The starting design was an 86-residue minibinder with three helices, set against a FAR1 domain-containing protein from Phycomyces blakesleeanus, or possibly one domain of it.

Target sequence: MNPLNKETFVADGIQYYRVKQPLPTPPPNGYKDMAEAVGKMQEYALSNNFALATKDRKPTRVYLKCSKGGRYRSTRKIQECDRKKISPSRLTGCPYLLKLSYKKSIQGYMPLKPTREIEGYHNHPLDEKCLESTLKGRLSKISIDDVKEIAKLIDNNAKTRDIQRAINDDSHAGHKLYVSDINNIKAAFARISAPTQDAGTKLVKVMESKGYRVINNVNQN

Starting binder: SSKKLIEELRKIVEAFKEMLKILKEELKKGNSDKINEAYILLIFTYLLIGKIEGISNSPEAQEIKAELEEIAEELKEVIKEMKKMQ

This is the structural model for those sequences.
């Protein structure tokens, strides 16, 4: 019997990890709406050093995957033998899947048990480095006051390294933003400030070109 | 040139308002996946406020600064609400 009830196990050379803390007990009538249910699941994930992303959303259900989940999709014109390259470190094909469904009998959203036991496991460690590899994890470490300080320091032409140090000096917690994040923000703002282009188009194009995601329709992944 | 600067600043403010509207719509859907964009827009908003303070004290520039300060306050609320989902 495959011992999928263990905290860790190895299958096909891959080590799997169960989340130590169980899901929070939902209210007796479930969560009143999808936003509340998703928010509680996100809070649970972050407290356990991983991040959730929406895999599928319907009016009466939502599936949340690990942010390291999802398949490497071939959008390239390459042969399958050339796809032996290691997947990007950001995505591991993590099988963790959290399902929330509306239950008419209680008029509320409830978490469902995994359809397959592997969906209760991650294929990567659940540590602070896992969380830091995600932009959502890095942002969980900064405050609005930090944002004001970053902006003030950028406006005063402070060096990027000094900005990062200023944000981190009074904390032993994980890092807020990478040097590259701050440099990308500086470059993006310089482009927006240029006087010759449509500012709305400039903002969208600059954010997308520097790797920042602009809010758009989720169906365009 | 001062008139042209005001025109460019108004275009930027309108783009910021459009993005703020999108962020609020995502928040109402219970989606916090766009929190990064909210943080980045807030940084840009503060940077633009600082830039205006360094260039112009005209009534038109002060109006734009006030609009940006309102956008910053709304963005702070969006971020607070999205963080509750984490």
């Amino acid at each position: 019997m495959n011992p999928l009830n263990k905290e860790t196990f190895v299958a096909d050379g891959i080590q799997y990890y169960r989340v130590k803390q169980p899901l929070p007990t939902p209210p007796p009538n479930g969560y009143k709406d999808m936003a509340e249910a998703v928010g509680k699941m996100q809070e649970y994930a972050l407290s356990n050093n991983f991040a959730l992303a929406t895999k599928d959303r319907k009016p009466t259900r939502v599936y949340l995957k690990c942010s390291k989940g999802g398949r490497y999709r071939s959008t390239r014109k390459i042969q399958e033998c050339d796809r032996k390259k290691i997947s990007p470190s950001r995505l591991t094909g993590c099988p963790y899947l959290l399902k929330l469904s509306y239950k008419k009998s209680i008029q509320g959203y409830m978490p469902l048990k995994p359809t397959r036991e592997i969906e209760g496991y991650h294929n990567h460690p659940l540590d602070e480095k896992c969380l830091e590899s995600t932009l959502k994890g890095r942002l969980s470490k900064i405050s609005i006051d930090d944002v004001k300080e970053i902006a003030k320091l950028i406006d005063n032409n402070a060096k990027t390294r000094d900005i990062q140090r200023a944000i981190n000096d009074d904390s032993h917690a994980g890092h807020k933003l990478y040097v590259s994040d701050i440099n990308n923000i500086k470059a993006a703002f310089a482009r927006i400030s240029a006087p010759t282009q449509d500012a709305g188009t400039k903002l969208v194009k600059v954010m997308e070109s520097k790797g920042y995601r602009v809010i758009n329709n989720v169906n365009q992944n | 040139s001062s008139k042209k600067l005001i025109e460019e600043l108004r275009k930027i403010v309108e783009a910021f308002k459009e993005m703020l509207k999108i962020l609020k719509e995502e928040l109402k859907k219970g989606n916090s996946d766009k929190i990064n964009e909210a943080y980045i827009l807030l940084i840009f908003t503060y940077l633009l406020i600082g830039k205006i303070e360094g260039i112009s004290n005209s009534p038109e520039a002060q109006e734009i600064k006030a609009e940006l300060e309102e956008i910053a306050e709304e963005l702070k609320e969006v971020i607070k609400e999205m963080k509750k989902m984490q």

Helix 2 formed most of the interface, laying Y39, L42, I43, F44, Y46 and L47 across a largely hydrophobic target surface that included L139, V147, A151 and F189. From helix 1, F16 reached target L203, while K76 and K80 of helix 3 rested on target I144. Binder D33 formed a salt bridge with target K136.

All structures and outcomes here are a model's predictions, plausible but untested by experiment. Each trial mutated the best binder so far, called the template, and was compared with it.

## Trial 1: G30L, L42I, F44Q

Loop residue G30 had only grazed the target. In helix 2, L42 packed against target V147, and F44 against target A188 and F189.

The variant underperformed in silico, and the model could not place it reliably. Putting a polar amide on a hydrophobic patch was a plausible cost, though the three mutations could not be separated.

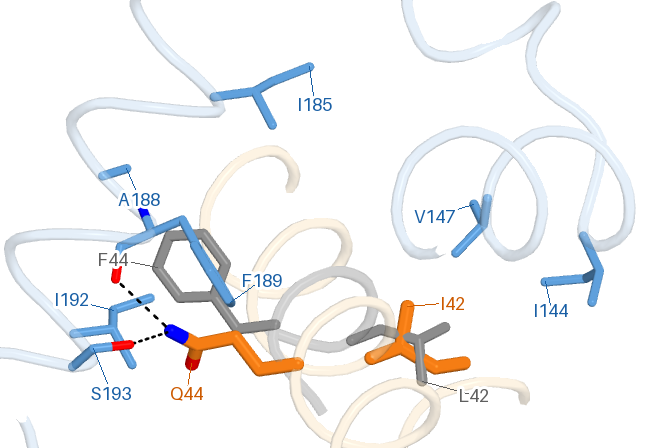
F44Q and L42I near target V147, A188 and F189, with old side chains in gray, new ones in orange and target residues in blue. Dashes in these pictures mark polar contacts in a single prediction; some don't hold up in repeat predictions, and the text doesn't count them.

## Trial 2: E37L, Y46Q

Both positions lay in helix 2, where E37 had no consistent contact and Y46 lay across target V147, K148 and A151.

This pair also underperformed, with no dependable binding mode. Glutamine may have covered that surface less well than the ring, but E37L could have contributed.

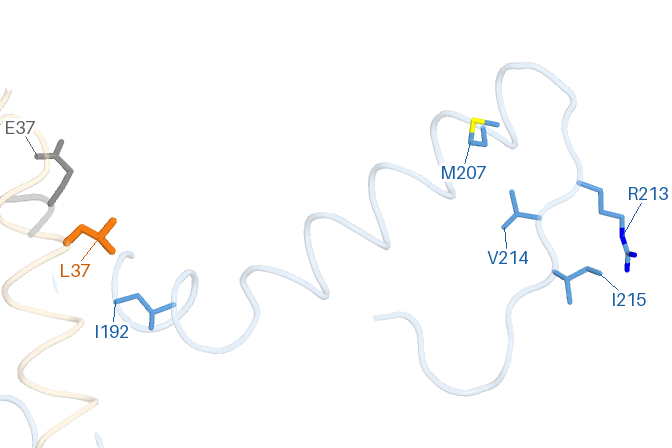
E37L near target M207, R213 and I215.

## Trial 3: G50N

G50, further along helix 2, just brushed target D155.

The variant performed on a par with the template and was not kept. N50 packed against D155, but the binder shifted and its N36 lost contact with target L135. The gain and loss may have cancelled out.

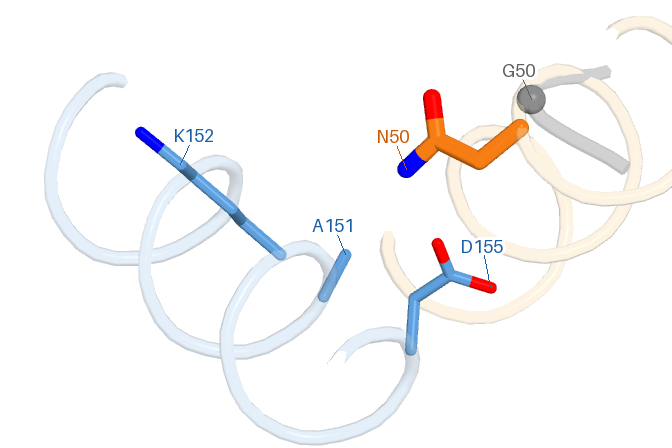
G50N beside target A151, K152 and D155.

## Trial 4: I12Y, K34E, I43A

I12 in helix 1 skimmed target A199, and loop residue K34 had no lasting partner. I43 sat against target V147, A151 and I185.

The template outperformed this variant, whose placement was uncertain. Shrinking I43 to a methyl group could have left a gap in the middle of the interface.

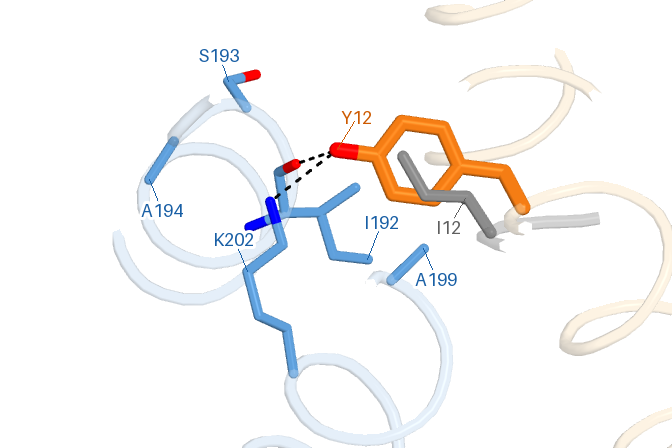
I12Y near target I192, A199 and K202.

## Trial 5: Y46N

This single mutation replaced the tyrosine covering target V147, K148 and A151.

It underperformed in silico and yielded no trustworthy pose. A short, polar side chain probably suited these nonpolar surfaces, including the lysine's hydrocarbon stem, less well than the ring.

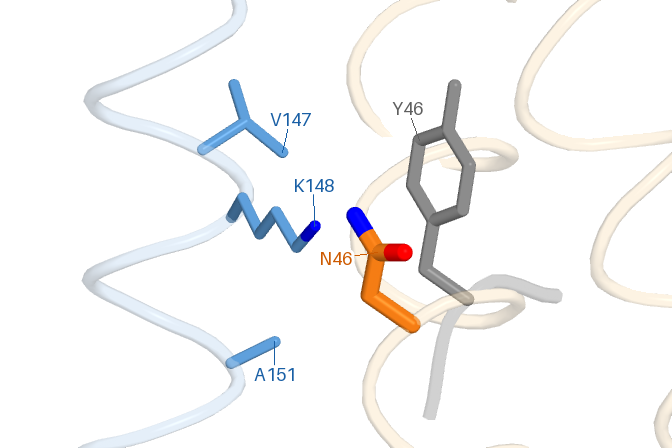
Y46N facing target V147, K148 and A151.

## Trial 6: I43A, K80R

I43 had packed on target V147, A151 and I185, and K80 in helix 3 on target I144.

Again the variant underperformed and could not be positioned with confidence. I43A had now appeared with different companions to the same effect, which suggested, without proving, that its hydrophobic bulk mattered.

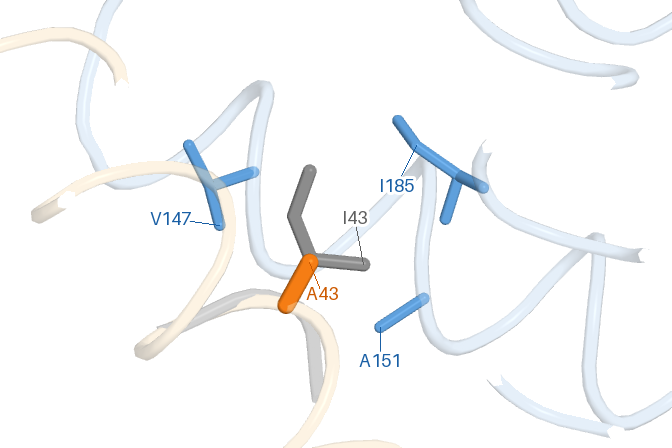
I43A with target V147, A151 and I185, the variant overlaid on the template's pose.

## Trial 7: K11I, L47N

K11 in helix 1 made only glancing contact with target A199, whereas L47 nestled among target A151, I154, D155 and F189.

The result was underperformance, with no settled pose. L47N was the likelier cause, since burying an amide costs hydrogen bonds to water that a mostly nonpolar site cannot replace.

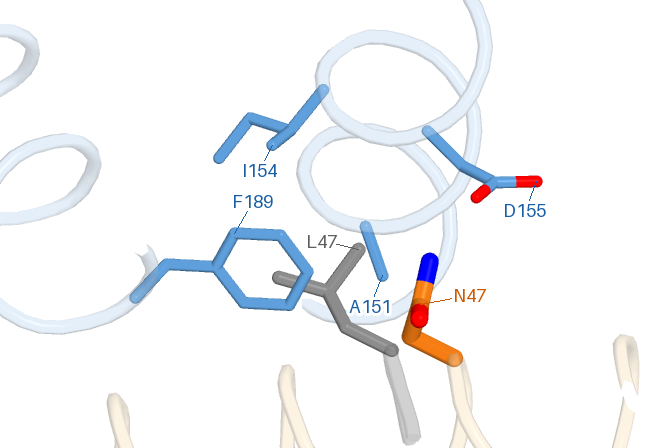
L47N among target A151, I154, D155 and F189.

## Trial 8: G30R, I35V

G30 lay just within reach of target A35, V38 and R57, and I35 in helix 2 made no regular contact.

The variant roughly matched the template and was set aside. Neither original residue contributed much contact, which might explain the tie, although the modelled placement was unreliable.

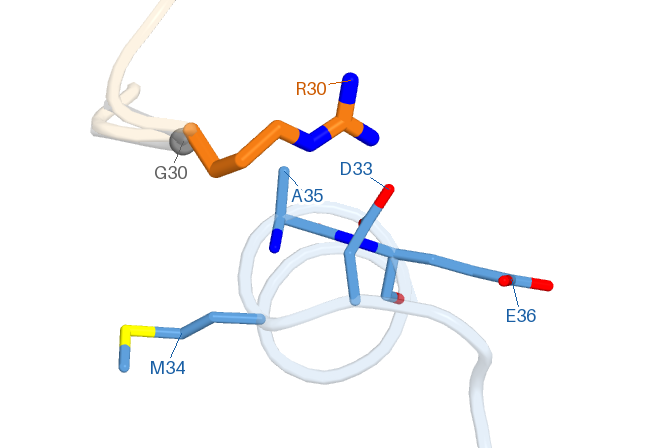
G30R near target residues D33 to E36, the variant overlaid on the template's pose.

## Trial 9: A15R, F16D

In helix 1, A15 lightly touched target A199 and F16 packed against target L203.

These mutations underperformed in silico, leaving the pose unresolved. Two charges facing a nonpolar helix were probably unfavorable, especially a carboxylate in place of the ring.

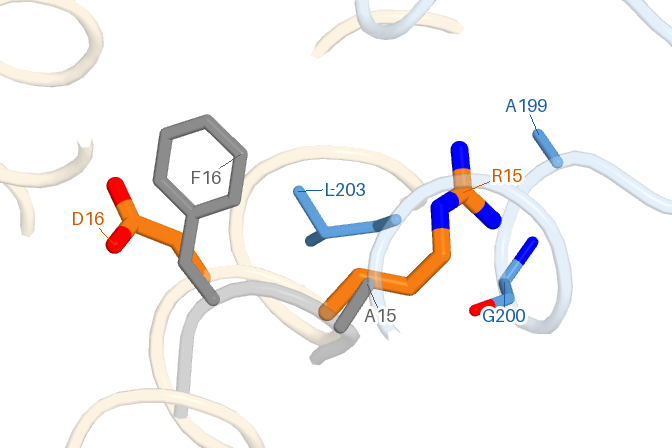
A15R and F16D opposite target A199, G200 and L203.

## Trial 10: M19F, Y46A, K76E

M19 in helix 1 had no stable contact. Y46 covered target V147, K148 and A151, and K76 leaned on target I144.

Performance was essentially unchanged, and the template stayed. With no reliable pose, contacts could not explain why removing Y46 was tolerated here. Alanine may have been less disruptive than an amide, or the other mutations may have compensated.

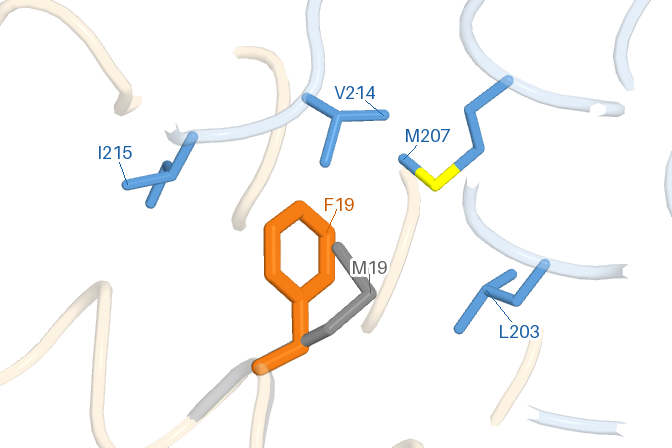
M19F near target L203, M207 and I215, the variant overlaid on the template's pose.

## Trial 11: K11I, K29D, L42R

K11 grazed target A199, K29 at the end of helix 1 made a backbone hydrogen bond with target R57, and L42 packed on target V147.

The combination underperformed and had no convincing placement. Arginine's charge may have been poorly accommodated beside V147, though no mutation was tested alone.

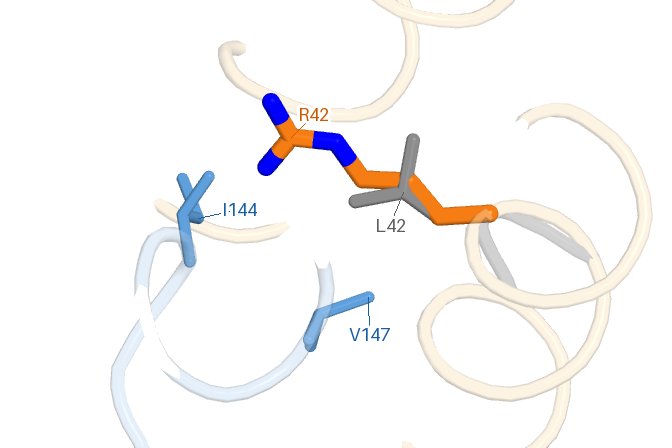
L42R beside target I144 and V147, the variant overlaid on the template's pose.

## Trial 12: Y39I

Y39 projected from helix 2 toward target L139, I142 and V147.

This variant outperformed the template in silico by a wide margin and replaced it. I39 still packed on L139 and I142, but no longer on V147. Elsewhere, binder N36 lost target L135, binder L47 lost target D155, and binder K76 came close to the like-charged target K148.

These changes did not explain the gain. Possibly the compact, branched isoleucine fitted this aliphatic patch better than tyrosine and let the helix seat more comfortably.

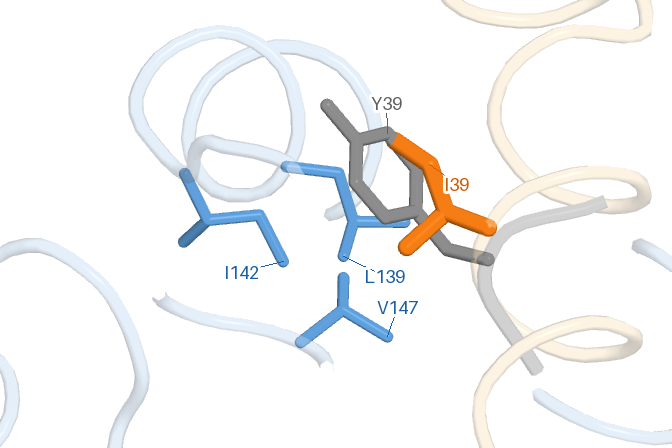
Y39I against target L139, I142 and V147.

## Trial 13: E8N, E37N

In the new template, E8 of helix 1 rested on target P195, and E37 on target G211 and Y212.

The pair outperformed that template and was carried forward. N8 kept its packing and hydrogen-bonded to the backbone of target T196, while N37 bonded to that of target R213. Binder I12, M19 and K34 also gained contacts with target S193, L203 and I215, respectively. Neutral amides can both donate and accept hydrogen bonds, which probably suited the exposed backbone, but neither mutation could be credited alone.

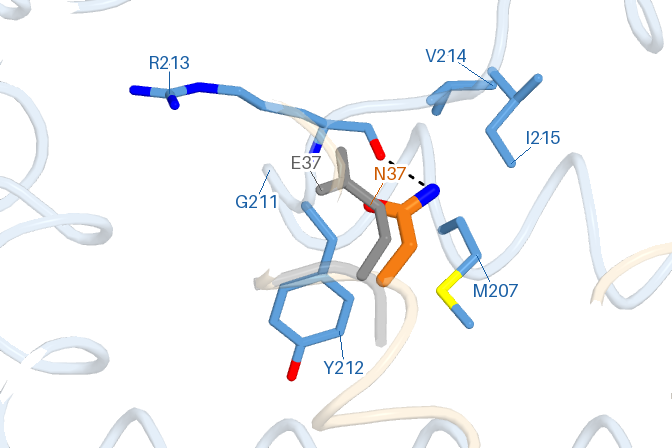
E37N alongside target G211, Y212 and R213.

## Trial 14: I22E, L41I, L47F

I22 in helix 1 brushed target I215. In helix 2, L41 packed on target L203, and L47 on target A151, I154 and F189.

The variant underperformed severely, with no credible pose. Phenylalanine may have crowded a site that fitted leucine, although the new charge at 22 or the altered branching at 41 could also have been responsible.

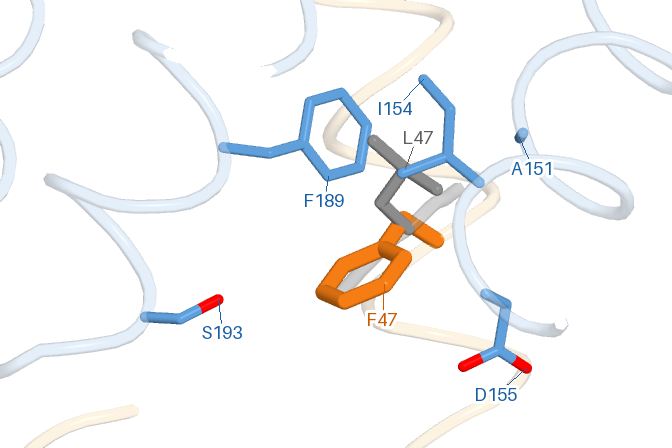
L47F among target A151, I154 and F189.

## Trial 15: E26Q, F44D

E26 in helix 1 scarcely reached target N217. F44 was by now surrounded by target A188, F189, I192, L203 and M207.

The template far outperformed this variant, which the model could not dock reliably. The likeliest reason was that aspartate removed the ring's packing and brought a charge into a hydrophobic pocket.

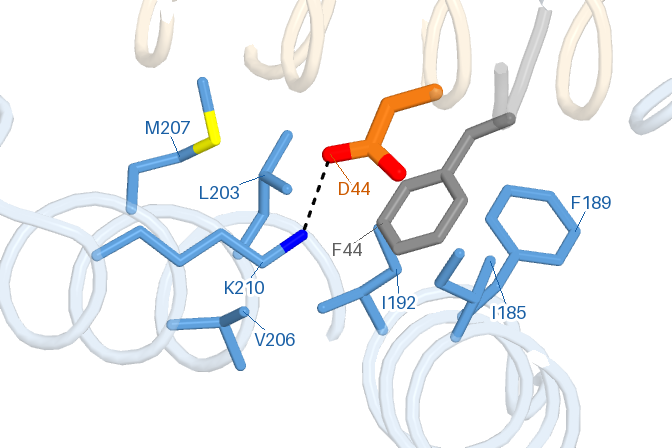
F44D near target F189, I192, L203 and M207.

## Trial 16: F16Y, N36P, K76E

F16 packed on target I192 and L203, and N36 on target L139. K76 rested on target I144, close to the positive charge of target K148.

Together the mutations outperformed the template in silico, and all were kept. E76 retained I144 and formed a salt bridge with K148, turning a likely repulsion into an attraction. P36 packed on target K136 and L139, near the start of helix 2, where proline is usually tolerated. Y16 held only L203, while binder I39 and L42 gained target V147 and I144, respectively. The charge reversal was an appealing explanation, but it was never isolated.

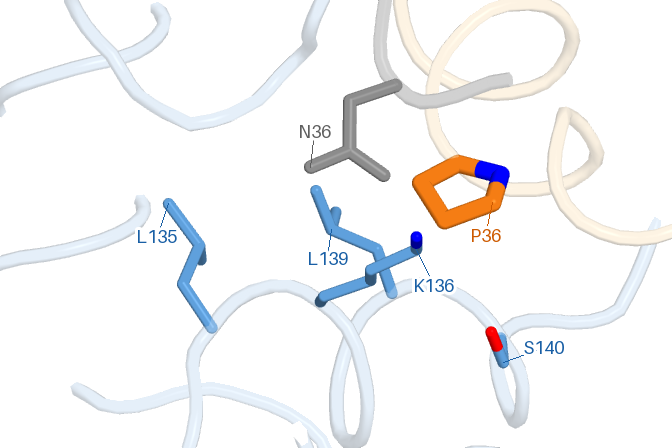
N36P beside target L135, K136 and L139.

## Trial 17: Y16F, L23I, K34M

Y16 packed on target L203, L23 in helix 1 had no persistent contact, and K34 grazed target R213.

The variant came out level with the template, which was retained. F16 only skimmed target I192, I23 and M34 found no steady partners, and binder I12 gained contact with I192. The tie suggested that the hydroxyl at 16 was not essential.

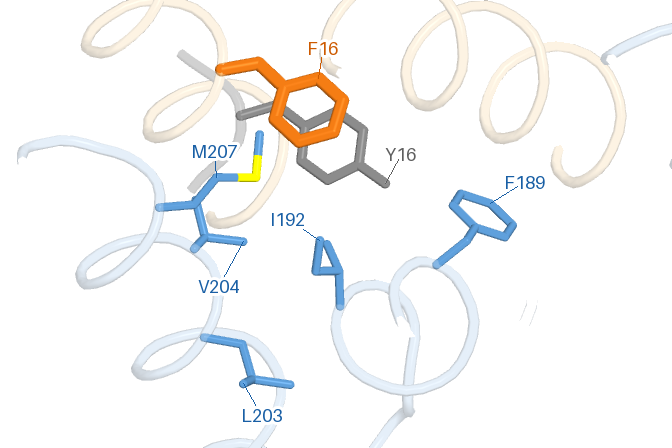
Y16F near target I192, L203 and M207.

## The final design

The best design came from trial 16 and carried E8N, F16Y, N36P, E37N, Y39I and K76E. It far outperformed the starting design in silico, and its interface was predicted with confidence.

Final binder: SSKKLIENLRKIVEAYKEMLKILKEELKKGNSDKIPNAIILLIFTYLLIGKIEGISNSPEAQEIKAELEEIAEELEEVIKEMKKMQ

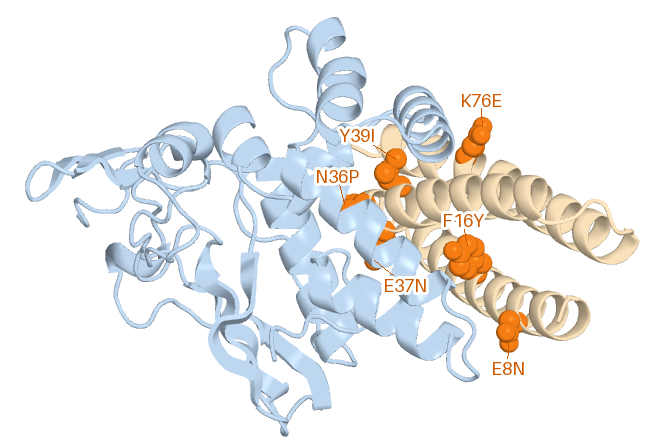
The final complex, with the target in pale blue, the binder in pale orange and side chains that differ from the start as orange spheres.

The predictions favored a hydrophobic face on helix 2. Isoleucine at 39, against target I142 and V147, had the clearest support. Beside it, I40, L42 and I43 covered target L139, I144, V147 and I185, while F44 and L47 packed around target F189. Y46 lay over target V147 and K148, and either phenylalanine or tyrosine served at 16.

Around that core, the favored design had proline at 36, asparagines at 8 and 37 next to target loops, and acidic D33 and E76 paired with target K136 and K148. Those substitutions were supported only in combination.

The predictions argued against asparagine at 46 and, less directly, against polar or charged residues at 16, 42, 44 and 47, alanine at 43, and a bulky ring at 47.